The surface that the binder covers on its target, a bacterial DUF5659 domain-containing protein, joins the exposed face of a helix to a neighboring loop and strand. It offers greasy and aromatic side chains ringed by positive charge.

Target sequence: MENGDVGGKDIYRTKDLSEAAALTAKGAKLLRLEQEQNFYWFVFADKNSCEHSSNAYWAGELQVDAKEYATSIKTLKDRLFARR

The binder is a nanobody, numbered sequentially along the chain shown.

Starting design: QVQLQESGGGLVQAGGSLRLSCAASGRTSSIKSVGWFRQAPGKEREFVAAISWSGDSTKYVDSVKGRFTISRDNSKNTVYLEMNSLKPEDTAVYYCGADLFFDEAIDIEQFYDYWGQGTQVTVSS

In silico complex, binder last:
């Protein structure tokens, strides 16, 4: 119904690398990293889509391509490293 | 798969010294760096020190510089944290973590894939 009609604050964030990699592997758009003292928030677009995938991930029900997931882990770590 | 085991914690008086060990087992050839973090009750996990597996890169949080030394023993797959001039504020559970991607000392906890169970360090006045 109102898919995509939420304003520019339609974001989902997590600090869990494994969850973030799963979201990335499902095609979620990483918008930015937000720095805290010793960790970063992974900030994704499309809160509703990310919440759906996140719920499935934590329920042990999210299916992703294994190679895409492994690649996503590396990609996110490369992004973190580049910010240092 | 990598397993890490911390040891060497204990109770010590302020001004004392302890040496922590982080012994790695399993696929240790995959390790690129090791970091020490600590967590006091009610606080977030805090970076302490890290060392690259090559030994060319080290990093310390400012509050421990000059007091703590991180080192690595290649022959034993073990990283040490030598802690001198200990203060009550150093009291925490100390954890070591292993990073399998970057041969560089890193102060961001999300880089570390494997973690030990932790060892308690208590510094009394």
């Amino acid at each position: 119904m109102e898919n995509g009609d939420v304003g520019g604050k339609d974001i989902y964030r997590t600090k869990d690398l494994s969850e973030a990699a799963a979201l990335t592997a499902k095609g979620a758009k990483l918008l930015r990293l937000e720095q805290e003292q010793n960790f970063y928030w992974f900030v994704f677009a499309d809160k509703n889509s990310c919440e759906h995938s996140s719920n499935a991930y934590w329920a042990g029900e999210l299916q992703v391509d294994a190679k895409e997931y492994a690649t996503s882990i590396k990609t996110l770590k490369d992004r973190l490293f580049a910010r240092r | 798969q990598v397993q890490l085991q911390e040891s060497g914690g204990g109770l010590v008086q302020a001004g004392g010294s302890l040496r922590l060990s982080c012994a790695a087992s399993g696929r240790t050839s995959s390790i690129k760096s090791v970091g020490w973090f600590r967590q006091a009750p009610g606080k977030e996990r805090e970076f302490v020190a890290a060392i690259s597996w090559s030994g060319d890169s080290t990093k310390y949080v400012d509050s421990v510089k000059g007091r703590f030394t991180i080192s690595r023993d290649n022959s034993k797959n073990t990283v040490y944290l030598e802690m001198n001039s200990l203060k009550p504020e150093d009291t925490a559970v100390y954890y070591c973590g292993a990073d399998l991607f970057f041969d560089e000392a890193i102060d961001i906890e999300q880089f570390y894939d494997y973690w030990g169970q932790g060892t308690q360090v208590t510094v009394s006045s």

On the target, the helical part of the site includes K74, K77, D78, L80 and F81, with R84 just beyond. The loop residues N38 and F39 lead into the strand residues Y40 and F42, and K15 lies nearby. The starting nanobody meets this surface mostly through its long CDR3. Its F101, F102 and F111 cover the helix, D113 forms a salt bridge with target K77, and the stretch from D107 to Q110 runs along N38, F39 and Y40. Everything here, from the structures to the gains and losses in binding, comes from computation; none of these proteins has been made or tested in the laboratory.

The first candidate carries two edits in the CDR3, D107A and E109L. It scores far above the starting design and becomes the working design. Residue 107 makes the same backbone H-bond to target N38 before and after. Residue 109 also keeps its backbone pairing with N38, while its side chain shifts from packing on F39 to packing on N38. Nearby, I106 gains packing on target F81. Both edits remove a negative charge that had no positive partner in the model, which may be why they help, but the two effects cannot be separated.

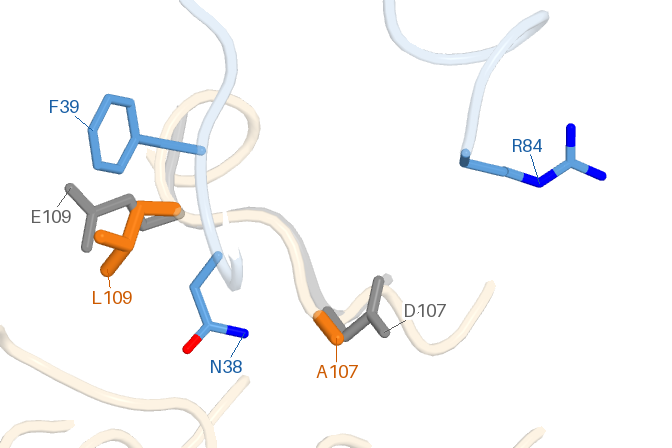
Close-up of D107A and E109L near target residues N38, F39 and R84, with the old side chains in gray, the new ones in orange and the target in blue. Only one of the repeated predictions is pictured each time, with dashes for its possible hydrogen bonds; some don't hold up in repeat predictions, and the text doesn't count them.

The next candidate tests A105G, also in the CDR3. Computed binding is essentially unchanged, and the working design stays. Neither alanine nor glycine has a steady contact with the target here, which fits the flat result.

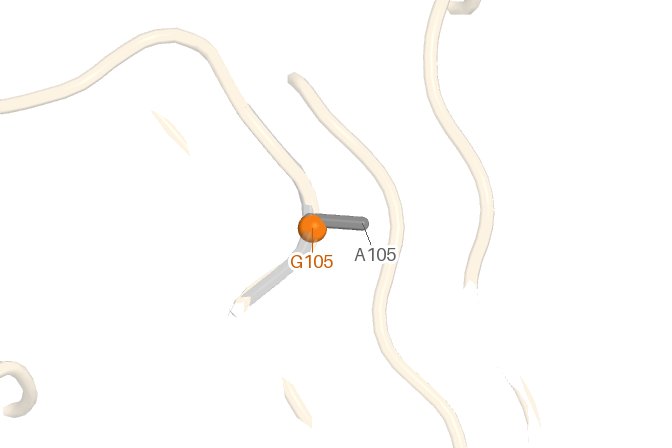
Close-up of A105G, with no target residue near enough to be drawn.

I108P and Q110L are then made together. The pair is strongly disfavored by the calculation, so neither edit is kept. In the working design, I108 packs on target N38, F39 and Y40. The side chain of Q110 H-bonds to the backbone of K15 and Y40 and packs on F39, Y40 and F42. The edited loop has no reliably predicted placement, so its new contacts cannot be read. Leucine cannot replace glutamine's H-bonds and proline restricts the backbone, so either edit could be responsible.

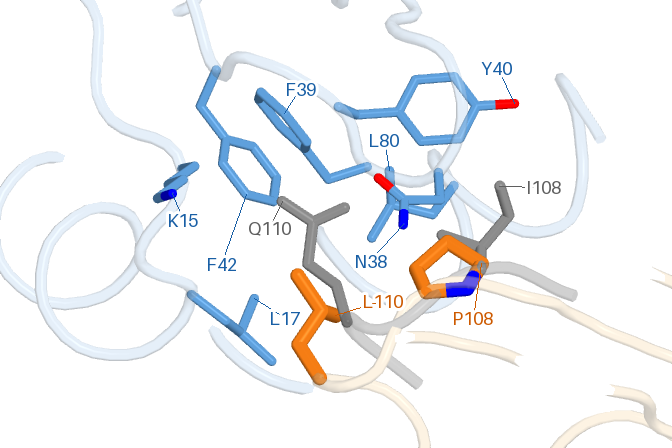
Close-up of I108P and Q110L near target residues K15, L17, N38, F39, Y40, F42 and L80.

Another double edit follows, Q110N with D113S, and it is predicted to bind more weakly than the working design, which stands. N110 keeps the side-chain H-bonds to the backbone of K15 and Y40 but packs only on F39. S113 replaces the salt bridge to target K77 with an H-bond. D99 of the binder now pairs with K77 and F102 reaches D78, yet A107 loses its backbone H-bond to N38 and I108 its packing there. Asparagine's shorter side chain and serine's missing charge are both plausible causes.

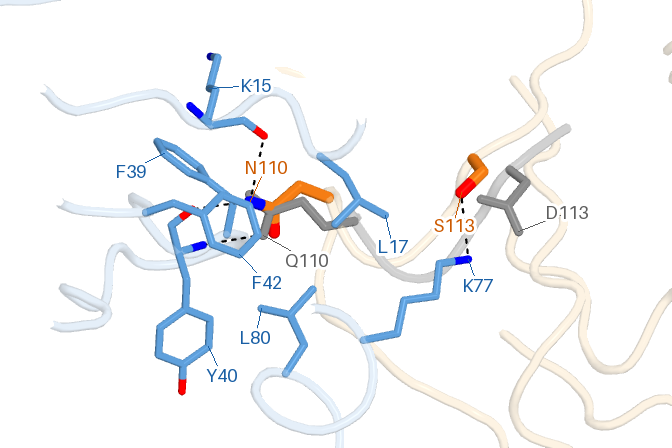
Close-up of Q110N and D113S near target residues K15, L17, F39, Y40, F42, K77 and L80.

With E104W, computed binding goes down, and the edit is dropped. E104 forms a salt bridge with target R84 in the working design. W104 packs on F81 and R84 instead, while the contacts of A107 and I108 with N38 disappear. Tryptophan adds aromatic surface but has no negative charge to offer R84, a likely part of the cost.

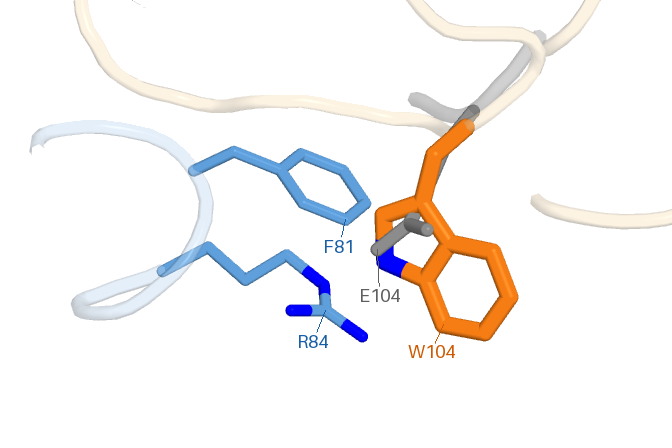
Close-up of E104W near target residues F81 and R84.

The same position is then given a shorter acid, E104D. This candidate also scores below the working design, which is retained. D104 still forms the salt bridge with target R84 and even packs on F81, so the listed contacts do not explain the loss. One possibility is that the shorter side chain holds the charge less favorably.

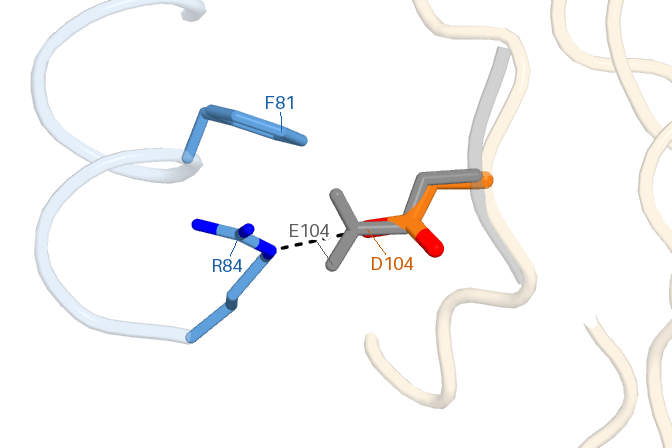
Close-up of E104D near target residues F81 and R84.

F102D puts an acid in place of an aromatic residue facing the helix. It is predicted to bind more weakly, and F102 stays. The phenylalanine packs on target K77 and F81; the aspartate keeps only F81, although neighboring F101 picks up packing on F81 as well. A small charged side chain probably covers this greasy surface less well than a large aromatic one.

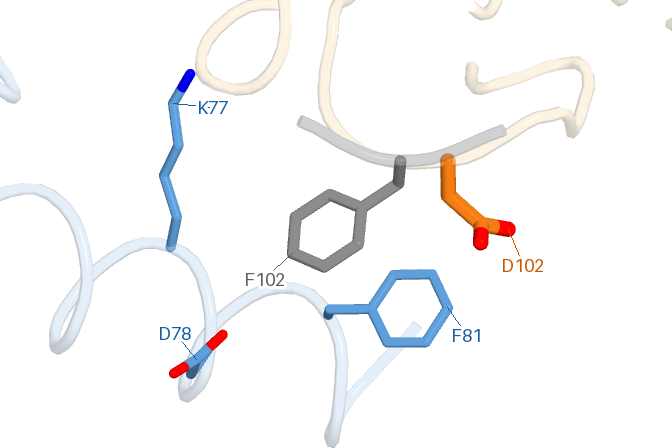
Close-up of F102D near target residues K77, D78 and F81.

I108Y enlarges a side chain at the center of the loop. The calculation places it far below the working design, and it is not carried forward. Isoleucine packs on target N38, F39 and Y40, whereas the tyrosine version has no dependable modelled position to compare. Tyrosine is bulkier and more polar, and the space here may not accommodate it.

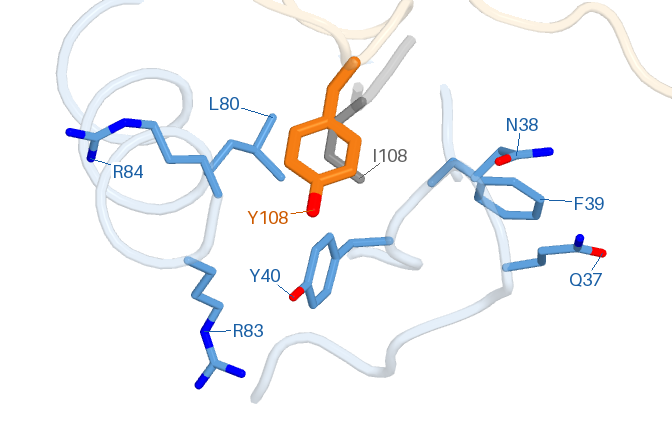
Close-up of I108Y near target residues Q37, N38, F39, Y40, L80, R83 and R84.

I106V is a far smaller change, trimming one carbon from a greasy side chain. Even so, computed binding drops sharply, and isoleucine remains. V106 still packs on target F81, but F47 and A107 both lose their backbone H-bonds to N38, and I108 loses its packing there. New contacts from D99 to K77, F101 to I73 and F102 to D78 do not make up for this. The smaller side chain may let the loop settle differently, though that is only an inference.

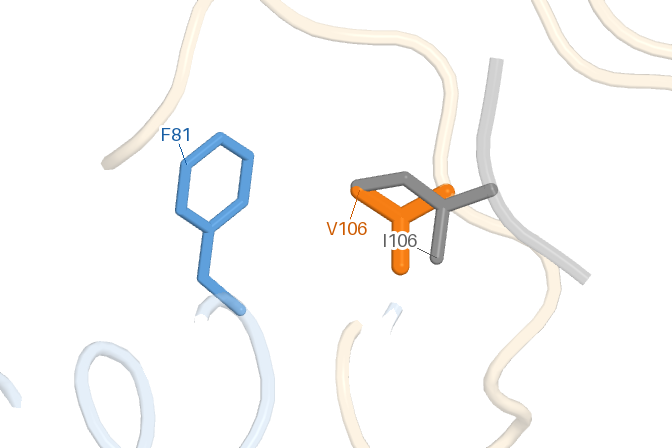
Close-up of I106V near target residue F81.

A107T and F111M are tested as a pair. The candidate scores level with the working design, which does not change. T107 has only a marginal contact with target N38, in place of alanine's backbone H-bond. M111 packs on K77, L80 and F81, where phenylalanine packs on L80 and F81, and I108 moves from N38 to L80. A loss at 107 may be offset by a gain at 111, but the pair cannot show this.

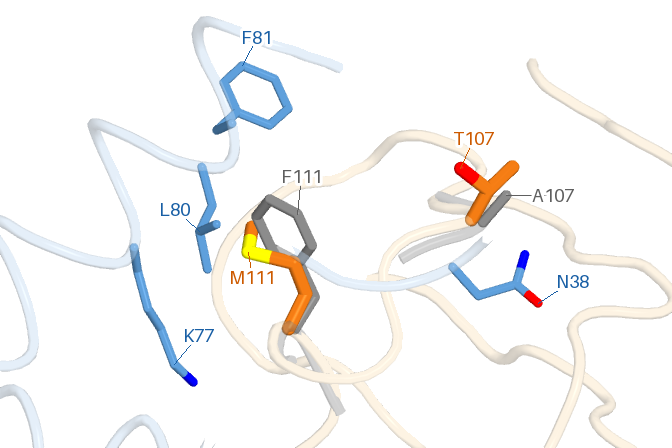
Close-up of A107T and F111M near target residues N38, K77, L80 and F81.

E104D returns, now joined by I106D. The combination is predicted to bind much more weakly and is set aside. Both aspartates form salt bridges with target R84 and pack on it, but the packing of I106 on F81 is gone. Since E104D alone costs less, I106D appears to add to the damage, perhaps because a charged group replaces a greasy one beside F81.

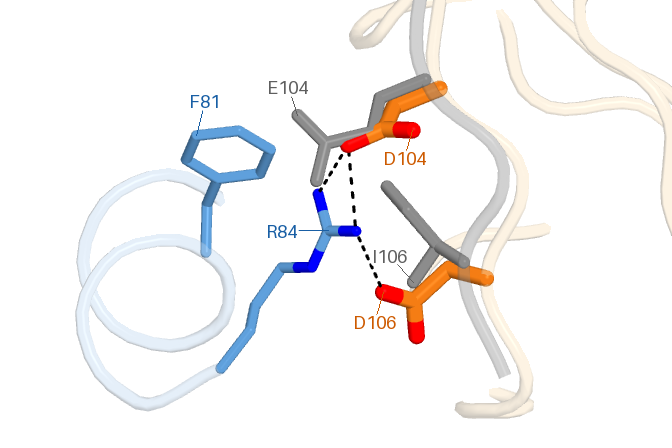
Close-up of E104D and I106D near target residues F81 and R84.

F102I and L109R also arrive together, and this candidate falls far below the working design, which carries on. I102 keeps packing on target F81 but loses K77. R109 retains the backbone pairing with N38 and packs on F39, yet its positive charge sits close to that of K15. E44 gains packing on F39, while A107 and I108 lose their contacts with N38. Repulsion between like charges is a reasonable suspect, but the share due to F102I is unknown.

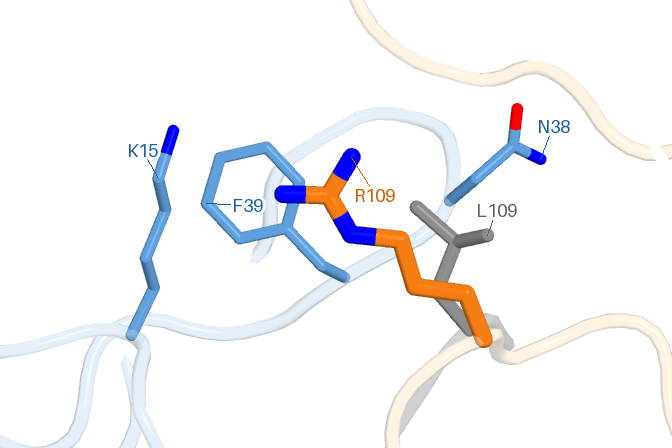
Close-up of L109R near target residues K15, N38 and F39.

S33A lies in the CDR1, away from the modelled contacts. It is favored by the calculation, a clear gain, and A33 enters the working design. Neither serine nor alanine steadily touches the target, so the contacts offer no explanation. An effect within the nanobody itself is possible.

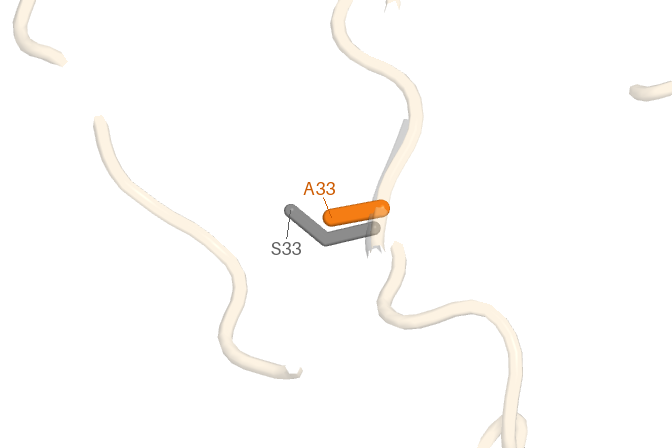
Close-up of S33A, with no target residue near enough to be drawn.

F111G strips a large side chain from the end of the loop. Computed binding falls steeply, and the working design keeps F111. That phenylalanine packs on target L80 and F81; with glycine, the site has no trustworthy modelled arrangement. Glycine has no side chain to cover the helix and makes the backbone more flexible, either of which could matter.

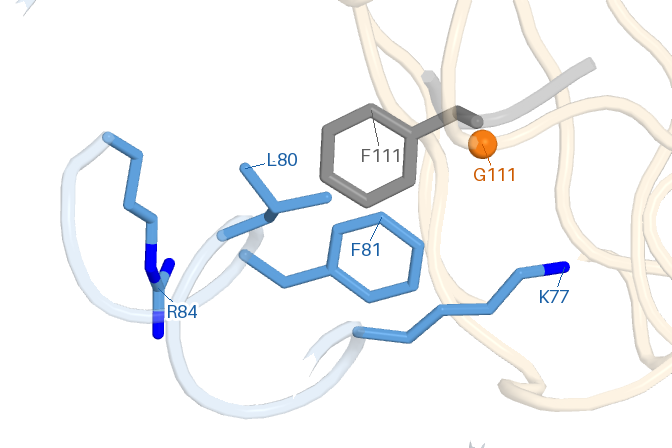
Close-up of F111G near target residues K77, L80, F81 and R84.

At the same position, F111L is predicted to bind more tightly, again by a clear margin, and L111 joins the working design. Leucine packs on target K77 and L80, giving up F81. I108 shifts with it, leaving N38 and F39 for L80 and R84 while staying on Y40. A compact greasy side chain may suit this part of the helix and let I108 share it.

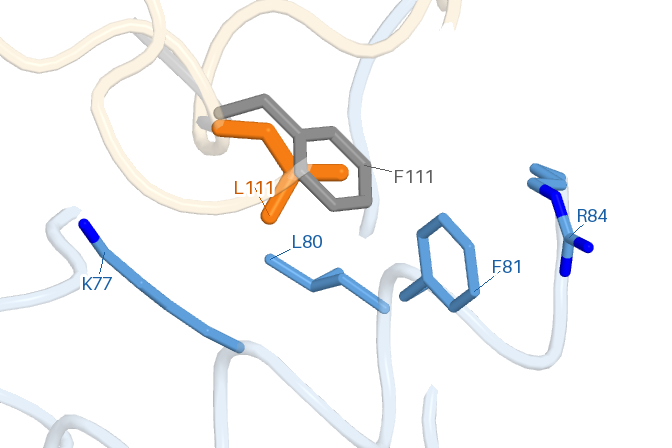
Close-up of F111L near target residues K77, L80, F81 and R84.

I108V and D113Y are introduced together, and the result lies far below the working design, so both are rejected. V108 packs on target Y40 but no longer on L80 or R84. Y113 has no steady contact, which removes the salt bridge to K77, and A107 loses its backbone H-bond to N38. Less greasy surface at 108 and a lost charge pair at 113 could each contribute.

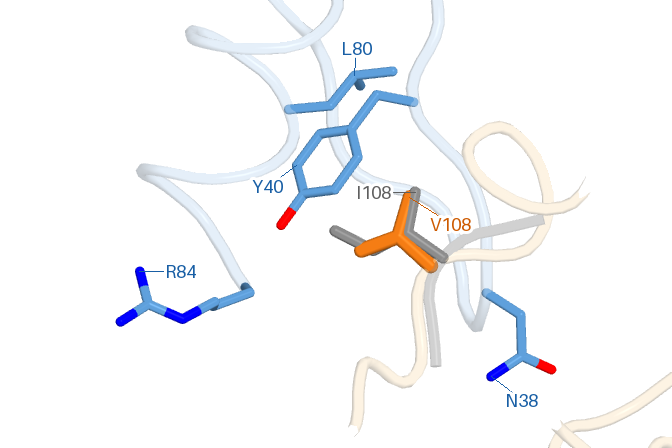
Close-up of I108V near target residues N38, Y40, L80 and R84.

L109Y replaces one large side chain with another. It scores about the same as the working design, and leucine stays. Tyrosine keeps both the backbone pairing with target N38 and the packing on N38 and F39. Around it, Q110 gains packing on L80 and L111 on F81, while I108 gives up L80. The preserved contacts at 109 fit the even result.

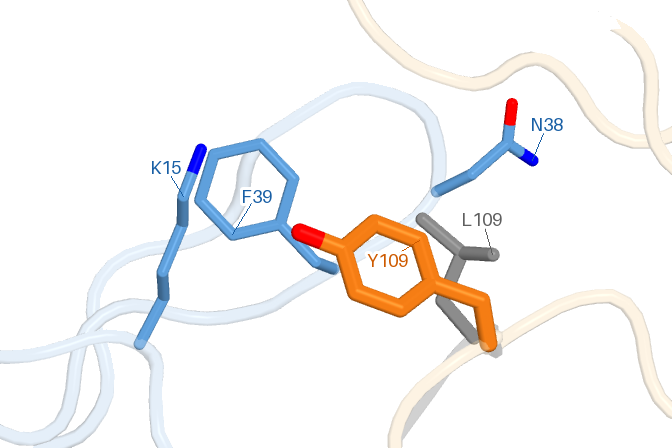
Close-up of L109Y near target residues K15, N38 and F39.

The best design is therefore the starting nanobody with S33A, D107A, E109L and F111L, and it is predicted to bind far more tightly than the start.

Final design: QVQLQESGGGLVQAGGSLRLSCAASGRTSSIKAVGWFRQAPGKEREFVAAISWSGDSTKYVDSVKGRFTISRDNSKNTVYLEMNSLKPEDTAVYYCGADLFFDEAIAILQLYDYWGQGTQVTVSS

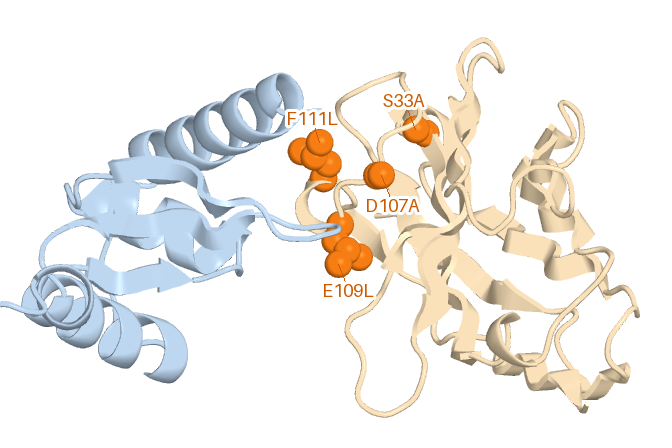
The whole final complex, with the target in pale blue, the binder in pale orange and the side chains that differ from the start as orange spheres.

For this target, the predictions favor a CDR3 that lays greasy side chains over the helix and keeps its backbone paired with N38. Position 106 calls for isoleucine against F81 and R84; even valine is costly. Position 108 also favors isoleucine, now packed on Y40, L80 and R84: tyrosine fares badly alone, and proline and valine do so in pairs. At 111 a medium-sized greasy residue works best, with leucine ahead of phenylalanine and glycine very poor. F102 is better left aromatic, since aspartate weakens predicted binding, while the evidence on isoleucine is clouded by its partner edit.

Charge matters by location. Glutamate at 104 serves R84 better than aspartate or tryptophan. An acid at 113 suits K77, and glutamine at 110 suits the backbone of K15 and Y40, though both were changed only alongside other edits. Position 109 accepts leucine or tyrosine beside N38 and F39, while arginine near K15 looks unwise. Alanine at 107 sits well in the best design, but its own contribution was never isolated. The gain from S33A is a reminder that a useful edit need not touch the target.